Q: The target is a DUF6966 domain-containing protein from Salmonella enterica: MKEKIRSTINDIIIVLQDNNERYWGNIFKEYLILLDGDYEQCIYNMKTLYGGMGSFNDLVLHKAGIPDKDENNKLDLLRHELYGLLK

The starting nanobody, numbered sequentially along the chain, is: QVQLVETGGGSVQAGDSLTLSCAASERISTFLEIGWYRQVPGKEREPVAALLILSNIPNYADSVEGRFTISRDNAKNTMYLRMSSLKPEDTAVYYCAASRNISWFGAEYYWGQGTQVTVSS

Co-folded model of the target and the binder:
């Protein structure tokens, strides 16, 4: 479980970096460190990714000011996978 | 109850530097995120800078990147915002903030009372 969560976080970071999402990329790097230091706290904190206004689940990736279909499809798959791992 | 107290605000000229301090009633290490926000009257409070405590990675708003630096001194339970090359547009009330969650707008933010920064041209 922990290793699958780590792999999914790393994949999310790659997509975020490739799309110039500096804030979210750094947040997920913090989650990697927290995952090793305090697994339960990491899981608790990551649940906030899927709730509320301005959450990670609302993020739309853009290229040249236009939503990028392929990159958003990649991100959607990854955040869906992560959601199932956090339950 | 967590308390945050800002000091260091004041009036300066464009191009000057100013350092804001924020003293915390708890150890900084009990938080996952610390930061600075600002508010111009009639506008919404906006993020200025944040620091992720575990990784020590800062994030800055585009408008201040390269000019402002967030830092902390764990021994003094104090966080700082060093502001350089100040512009009239930086005039605002500055608030320090801390959270036990990794979030810019999490439900458990603790806020200071704010300190006024005024930059004259």
């Amino acid at each position: 479980m922990k290793e699958k969560i780590r792999s999914t976080i790393n994949d999310i970071i790659i997509v975020l970096q490739d799309n110039n999402e500096r804030y979210w990329g750094n947040i997920f790097k913090e989650y990697l460190i927290l995952l090793d230091g305090d697994y339960e706290q990491c899981i608790y904190n990551m649940k906030t990714l899927y709730g509320g206004m301005g959450s990670f689940n609302d993020l739309v990736l853009h290229k040249a000011g236009i939503p990028d279909k392929d990159e958003n499809n990649k991100l959607d798959l990854l955040r869906h996978e992560l959601y199932g791992l956090l339950k | 109850q967590v308390q945050l107290v800002e000091t260091g605000g004041g009036s300066v000229q464009a191009g000057d530097s100013l350092t804001l301090s924020c003293a915390a009633s708890e150890r900084i290490s009990t938080f996952l995120e610390i930061g600075w926000y600002r508010q111009v009257p009639g506008k919404e409070r906006e993020p200025v800078a944040a620091l992720l405590i575990l990784s020590n990675i800062p994030n800055y708003a585009d408008s201040v990147e390269g000019r402002f630096t967030i830092s902390r001194d764990n021994a003094k339970n104090t966080m700082y915002l060093r502001m350089s090359s100040l512009k009239p547009e930086d005039t605002a009330v500055y608030y320090c903030a801390a959270s036990r969650n990794i979030s810019w707008f999490g439900a458990e933010y603790y806020w200071g009372q704010g300190t006024q920064v005024t930059v004259s041209s």

A: Every structure and binding effect described here is computed, and none has been measured.

Q: What does Leu52Arg + Ile53Lys do in the nanobody's CDR2?

A: It is predicted to be strongly deleterious. Originally, Leu52 packs against the target's Asn26 and Glu30, and the Ile53 backbone hydrogen-bonds to that glutamate. The candidate has no reliable pose, so its contacts are unknown, but positive charge near Glu30 appears insufficient.

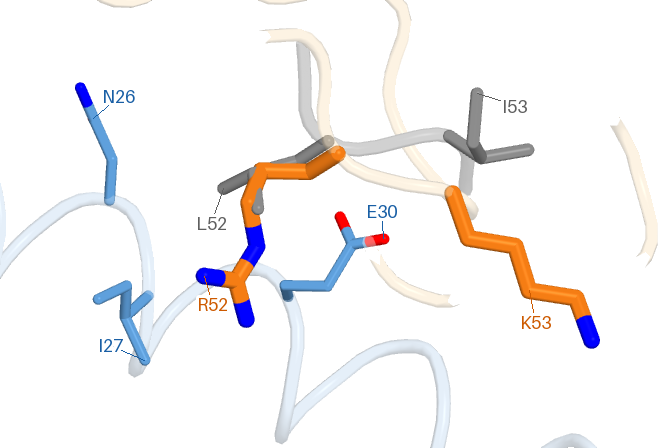
Leu52Arg + Ile53Lys is overlaid on the earlier pose near target Asn26, Ile27 and Glu30, with old side chains gray, new ones orange and the target blue. In every panel, a dashed line is a polar contact in that particular model; the discussion ignores those that don't recur across predictions.

Q: What about Leu52Phe + Leu54Val?

A: This is predicted to bind worse. Leu54 lies against the target's Glu30, Ile33 and Leu34, and its backbone also bonds to Glu30. Shorter valine may lose reach while phenylalanine crowds position 52, though the candidate cannot be placed with confidence.

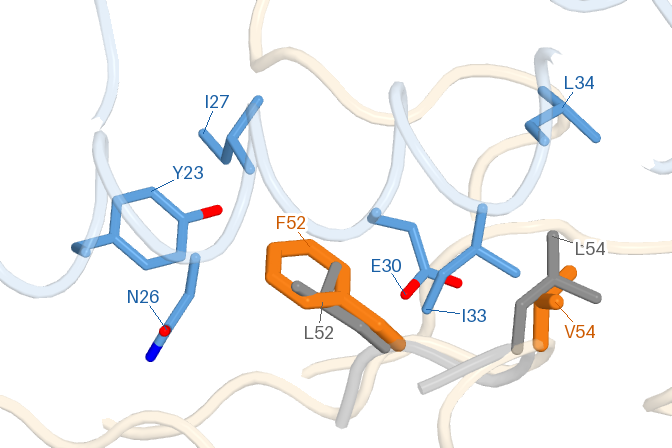
Leu52Phe + Leu54Val is shown with target Asn26, Glu30, Ile33 and Leu34.

Q: And Leu54Ile + Ser55Glu?

A: It gives a large predicted loss, with no dependable pose. The nanobody's Ser55 hydrogen-bonds to target Glu30 through both backbone and side chain. Glutamate would replace that hydroxyl with a repelling charge, and isoleucine may fit differently from leucine.

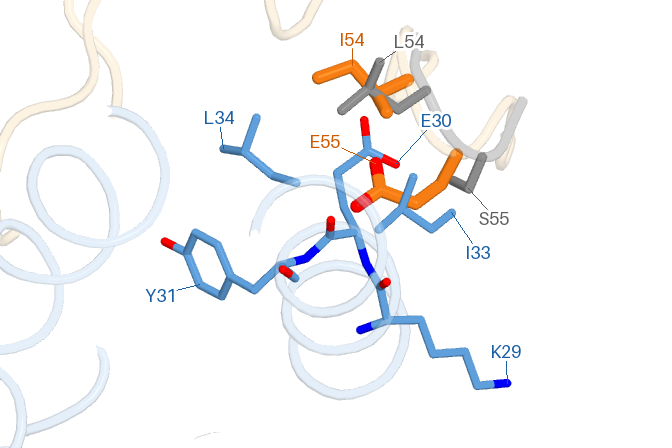
Leu54Ile + Ser55Glu is overlaid on the earlier pose beside target Glu30, Ile33 and Leu34.

Q: How does Leu52Phe + Ile57Trp + Asn101Ala fare?

A: It scores far below the starting design. Leu52 and Ile57 both rest on target Asn26, while Asn101 in CDR3 only grazes target Tyr44 and Asn45. Two aromatic rings may overcrowd Asn26, but the placement is too uncertain to tell.

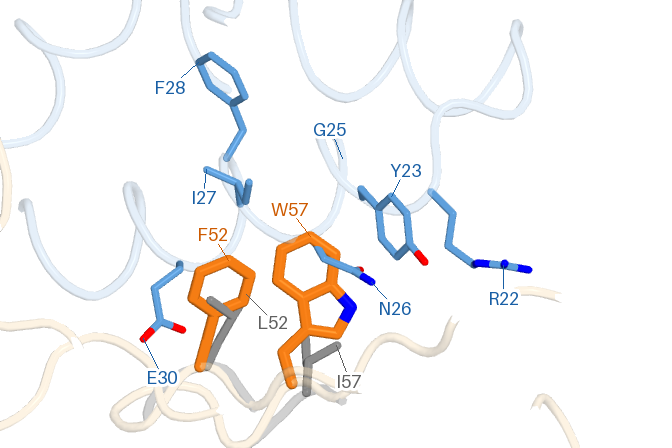
Leu52Phe + Ile57Trp is superimposed on the earlier pose around target Asn26, Ile27 and Glu30.

Q: What happens with Ile53Gly + Trp104Tyr?

A: Binding is predicted to be much worse, and no clear pose emerges. Glycine could loosen the CDR2 backbone that holds target Glu30, while tyrosine shrinks the CDR3 ring that packs on target Tyr23. Their effects cannot be separated.

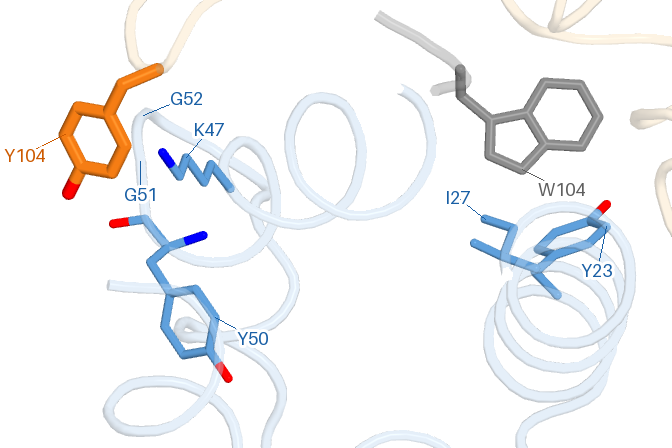
Trp104Tyr is overlaid on the earlier pose near target Tyr23 and Ile27.

Q: What does Ser55Asp + Asn59Pro + Asn101Asp do?

A: The predicted loss is large, and the binding mode is unresolved. In CDR2, Asn59 packs on target Tyr23 and hydrogen-bonds to target Asn26. Proline lacks its amide side chain, and aspartate at 55 would probably repel Glu30.

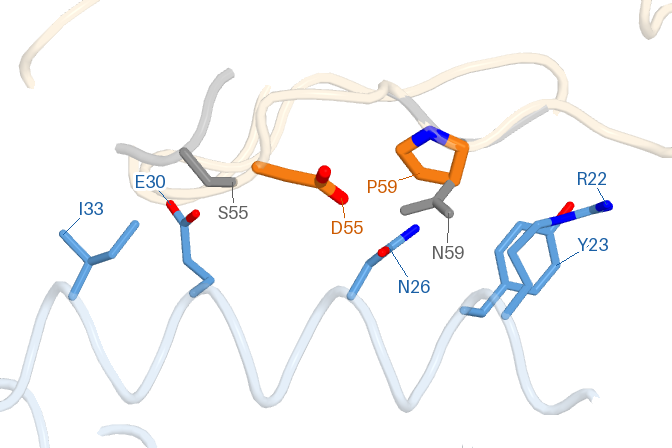
Ser55Asp + Asn59Pro is set on the earlier pose beside target Tyr23, Asn26 and Glu30.

Q: And Ser55His + Arg100Ser?

A: The pair is predicted to be highly deleterious. Arg100 in CDR3 only brushes the target's Gln41 and Asn45, whereas Ser55 bonds directly to its Glu30. Histidine may be too bulky to take over, although no trustworthy pose confirms this.

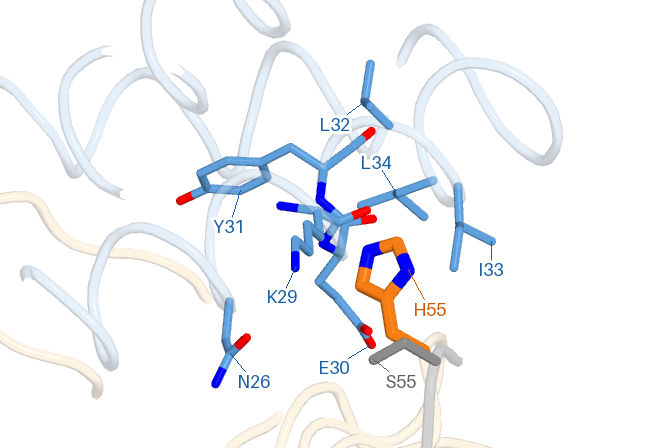
Ser55His is overlaid on the earlier pose near target Lys29, Glu30 and Ile33.

Q: What comes of Leu52Tyr + Leu54Ala?

A: It scores well below the starting design and has no settled pose. Alanine would give up most of Leu54's hydrophobic contact with target Ile33 and Leu34, while tyrosine may not fit leucine's place against Asn26 and Glu30.

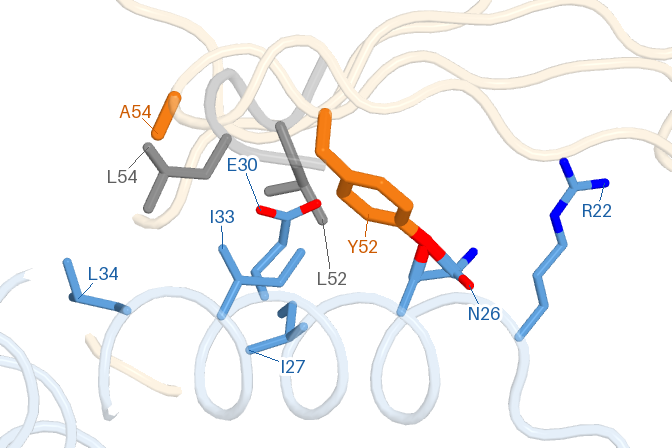
Leu52Tyr + Leu54Ala appears with target Asn26, Glu30, Ile33 and Leu34.

Q: How about Leu54Phe + Ile102His?

A: It is predicted to bind worse. Ile102 in CDR3 packs against the target's Ile27, Glu30 and Tyr31, and its backbone bonds to Asn45. A polar ring may suit that largely hydrophobic spot poorly, but the pose is uncertain and Phe54 could also contribute.

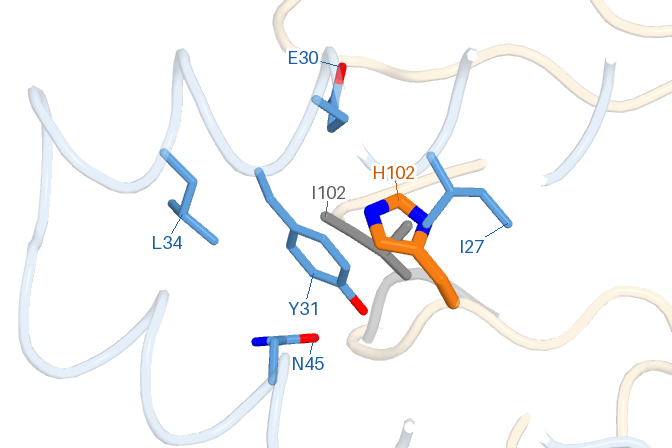
Ile102His is laid over the earlier pose among target Ile27, Glu30, Tyr31 and Asn45.

Q: What is the effect of Leu52Ala + Asn59Gly?

A: A steep loss is predicted, with no convincing pose. Both mutations trim side chains that meet target Asn26, presumably sacrificing a hydrogen bond there along with packing on Tyr23 and Glu30.

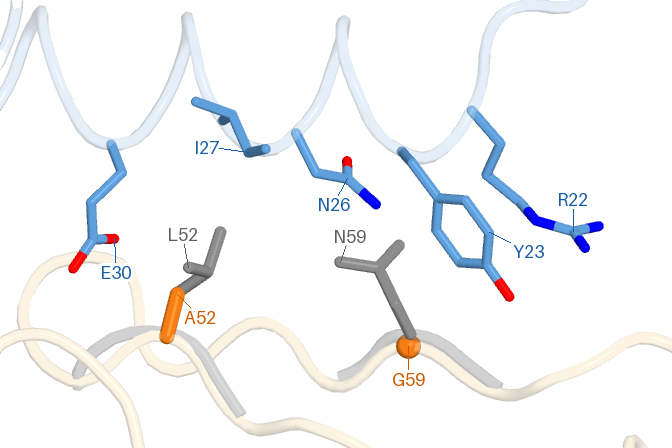
Leu52Ala + Asn59Gly is overlaid on the earlier pose by target Tyr23, Asn26 and Glu30.

Q: And Leu54Phe + Ile57Leu + Asn101Asp?

A: It is predicted to bind far worse, so the starting nanobody remains the best design so far. The CDR2 mutations stay hydrophobic but reshape what meets target Asn26, Ile33 and Leu34, and Asp101 adds charge near target Asn45. Without a reliable pose, the cause is unclear.

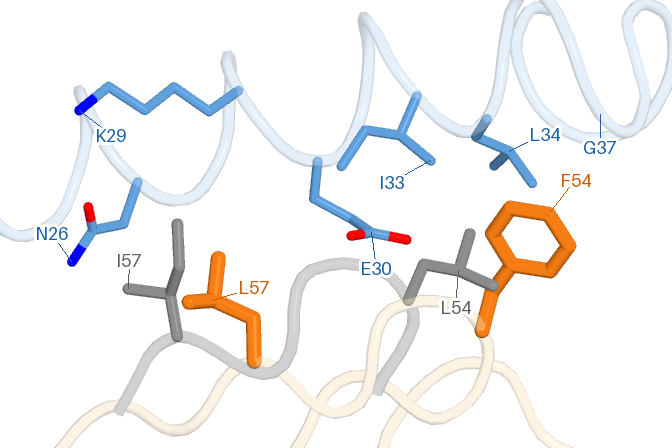
Leu54Phe + Ile57Leu is shown with target Asn26, Glu30, Ile33 and Leu34.

Q: What does Leu32Phe + Ser103Ala do?

A: It is predicted to be beneficial, and becomes the best design so far. In CDR1, Leu32 touches target Leu34, whereas Phe32 packs on target Glu30 and Tyr31. Position 103 in CDR3 has no stable contact either way.

Its neighbours rearrange, however. The Arg100 backbone now bonds to target Asn45, and Asn101 bonds to target Tyr31 and the Asn45 backbone. Ile102 loses its packing on Glu30 and its bond to Asn45. The larger ring plausibly covers the helix better, but neither mutation is tested alone.

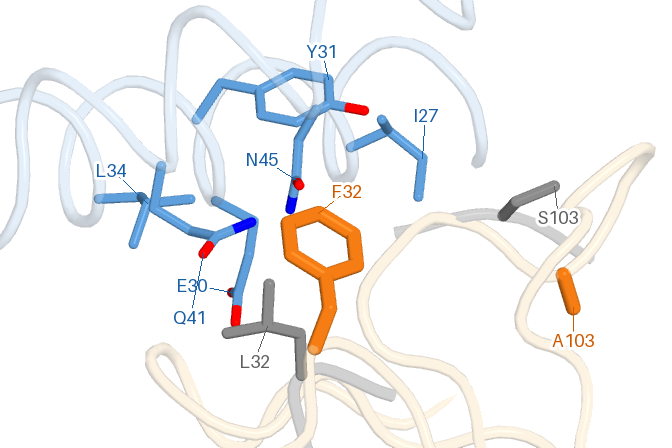
Leu32Phe + Ser103Ala is shown with target Glu30, Tyr31, Leu34 and Asn45.

Q: From there, what about Glu33Met + Asn101Val + Ile102Ala?

A: This scores above the best design so far, and all three mutations carry forward. In CDR1, Glu33's hydrogen bond to target Tyr23 gives way to methionine packing on that ring. Asn101 touches target Asn45 and bonds to Tyr31, Thr48 and the Asn45 backbone, while Val101 simply packs on Asn45 and Thr48. Ile102, by now against target Trp24 and Ile27, becomes an alanine that keeps Ile27 and regains the backbone bond to Asn45.

Nonpolar packing may serve better here than polar groups, which must shed water to bind, though the credit belongs to the set.

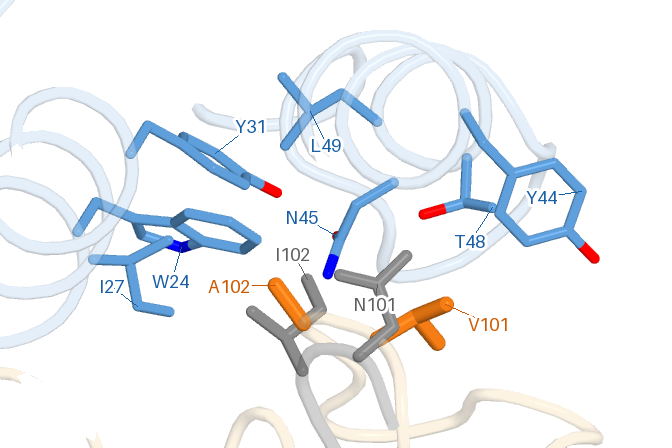
Asn101Val + Ile102Ala appears with target Trp24, Ile27, Tyr31, Asn45 and Thr48.

Q: How does Val101Gly + Trp104Pro + Glu108Tyr compare?

A: It is predicted to be neutral, and is not kept. Gly101 retains little of valine's contact with target Asn45 and Thr48. Pro104 meets target Trp24 and Gly54 instead of tryptophan's partner, Tyr23. Tyr108, also in CDR3, reaches Thr48 where glutamate has no steady partner, and Ala102 adds packing on target Tyr31 and a backbone bond to Thr48. The gains and losses seem to cancel.

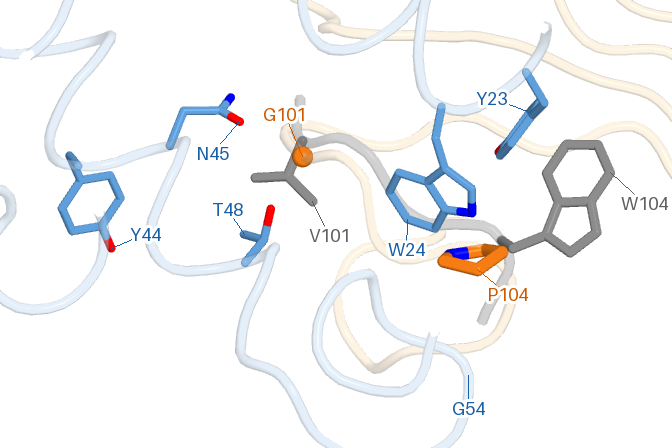
Val101Gly + Trp104Pro is shown with target Tyr23, Trp24, Asn45, Thr48 and Gly54.

Q: And Leu52Ile + Ile57Ser + Val101Ala?

A: It brings a large predicted loss and no credible pose. Leu52 now packs on target Ile27 as well as Asn26 and Glu30, and isoleucine's different branching may disturb that fit. Serine and alanine would also thin the packing on target Asn26, Asn45 and Thr48.

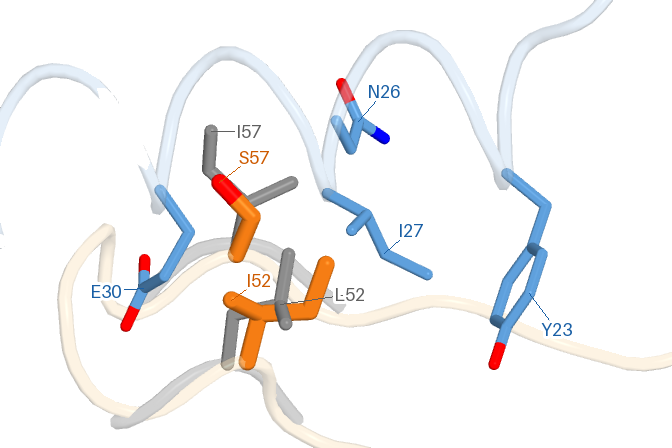
Leu52Ile + Ile57Ser is overlaid on the earlier pose near target Asn26, Ile27 and Glu30.

Q: What does Leu54Phe + Pro58Phe do?

A: It scores below the best design so far. Phe54 keeps leucine's backbone bond to target Glu30 and its packing on Glu30, Ile33 and Leu34. Phe58 loses proline's faint touch on target Asn26, while Ser55 gains packing on Glu30 and Ile57 on target Lys29. These contacts do not explain the loss, though removing proline might loosen CDR2.

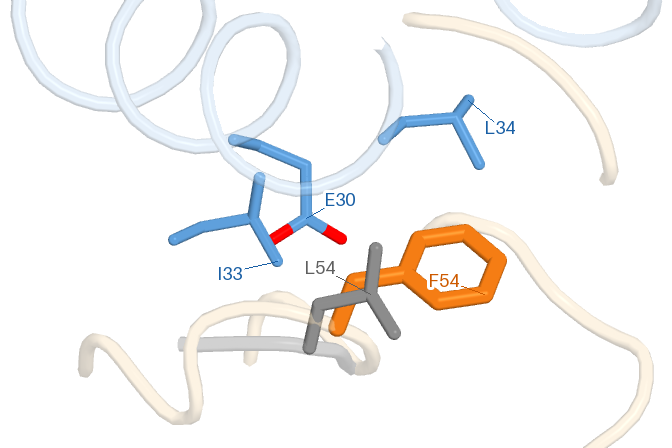
Leu54Phe is shown against target Glu30, Ile33 and Leu34.

Q: What about Leu52His + Ala103Leu + Phe105Glu?

A: The combination is predicted to be severely deleterious, leaving the pose undetermined. In CDR3, Ala103 only skims target Tyr23, and Phe105 is marginally in touch with target Met53 and Gly54. Histidine in place of the well-packed Leu52 is a plausible cause, but the added bulk and charge in CDR3 may matter too.

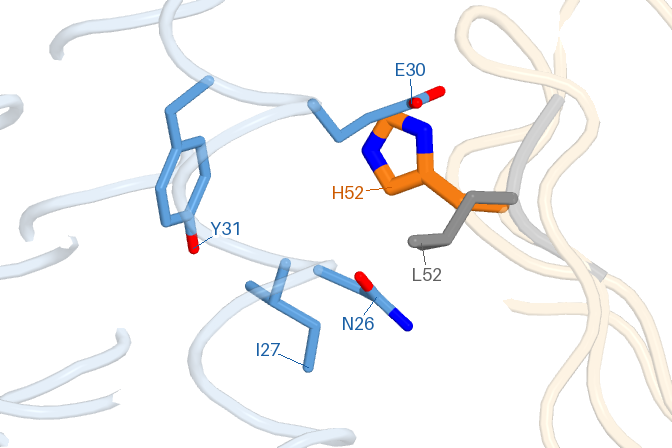
Leu52His is placed on the earlier pose among target Asn26, Ile27, Glu30 and Tyr31.

Q: And Trp104Phe + Ala107Asn?

A: This is a predicted gain, and both mutations are kept. Trp104 packs on target Tyr23, whereas Phe104 lies against Gly54 and Ser55 in a target loop. The smaller ring may settle well on the backbone that glycine leaves exposed. Position 107 in CDR3 has no lasting contact before or after, though an indirect contribution remains possible.

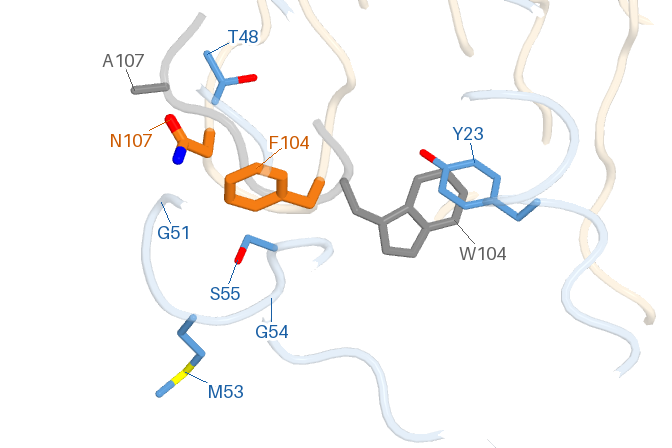
Trp104Phe + Ala107Asn is shown with target Tyr23, Met53, Gly54 and Ser55.

Q: Which design comes out best overall?

A: The one carrying Leu32Phe + Glu33Met + Asn101Val + Ile102Ala + Ser103Ala + Trp104Phe + Ala107Asn. It is predicted to bind far better than the start, with moderate confidence in the modelled interface.

Its sequence is: QVQLVETGGGSVQAGDSLTLSCAASERISTFFMIGWYRQVPGKEREPVAALLILSNIPNYADSVEGRFTISRDNAKNTMYLRMSSLKPEDTAVYYCAASRVAAFFGNEYYWGQGTQVTVSS

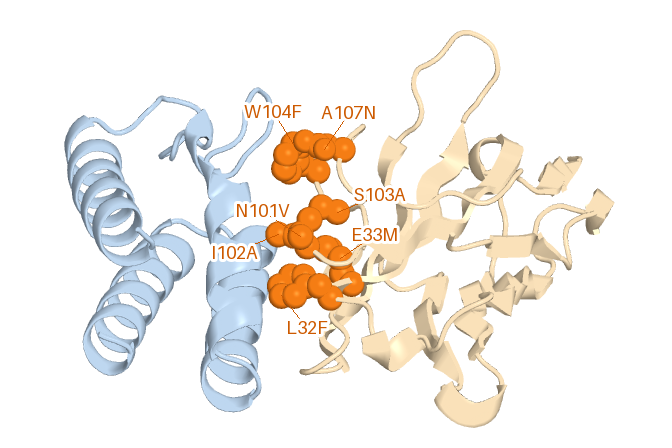
The final complex shows the target in pale blue and the nanobody in pale orange, with side chains that differ from the start as orange spheres.

Q: What does this target want from a binder?

A: The predictions favor keeping CDR2 intact against the target helix running from Arg22 to Leu34. The backbones of nanobody residues 53 to 55 and the Ser55 hydroxyl hold Glu30, flanked by the aliphatic Leu52 and Leu54. Ile57 and Asn59 meet target Asn26, and framework Glu65 forms a salt bridge with target Arg22.

In CDR1 and CDR3, they favor nonpolar side chains: Phe32 across target Ile27, Glu30, Tyr31 and Leu34, Met33 on Tyr23, compact Val101 on Asn45 and Thr48, small Ala102 on Ile27, and Phe104 on the loop at Gly54 and Ser55. The backbones of the nanobody's Arg100 and Ala103 add hydrogen bonds to Asn45 and Tyr23, respectively.

They disfavor replacing either CDR2 leucine, putting acid or bulk at position 55, and removing Asn59's amide. Every candidate that alters CDR2 is predicted to bind worse, although each carries several mutations, so the evidence is firmer for the loop as a whole than for any one position.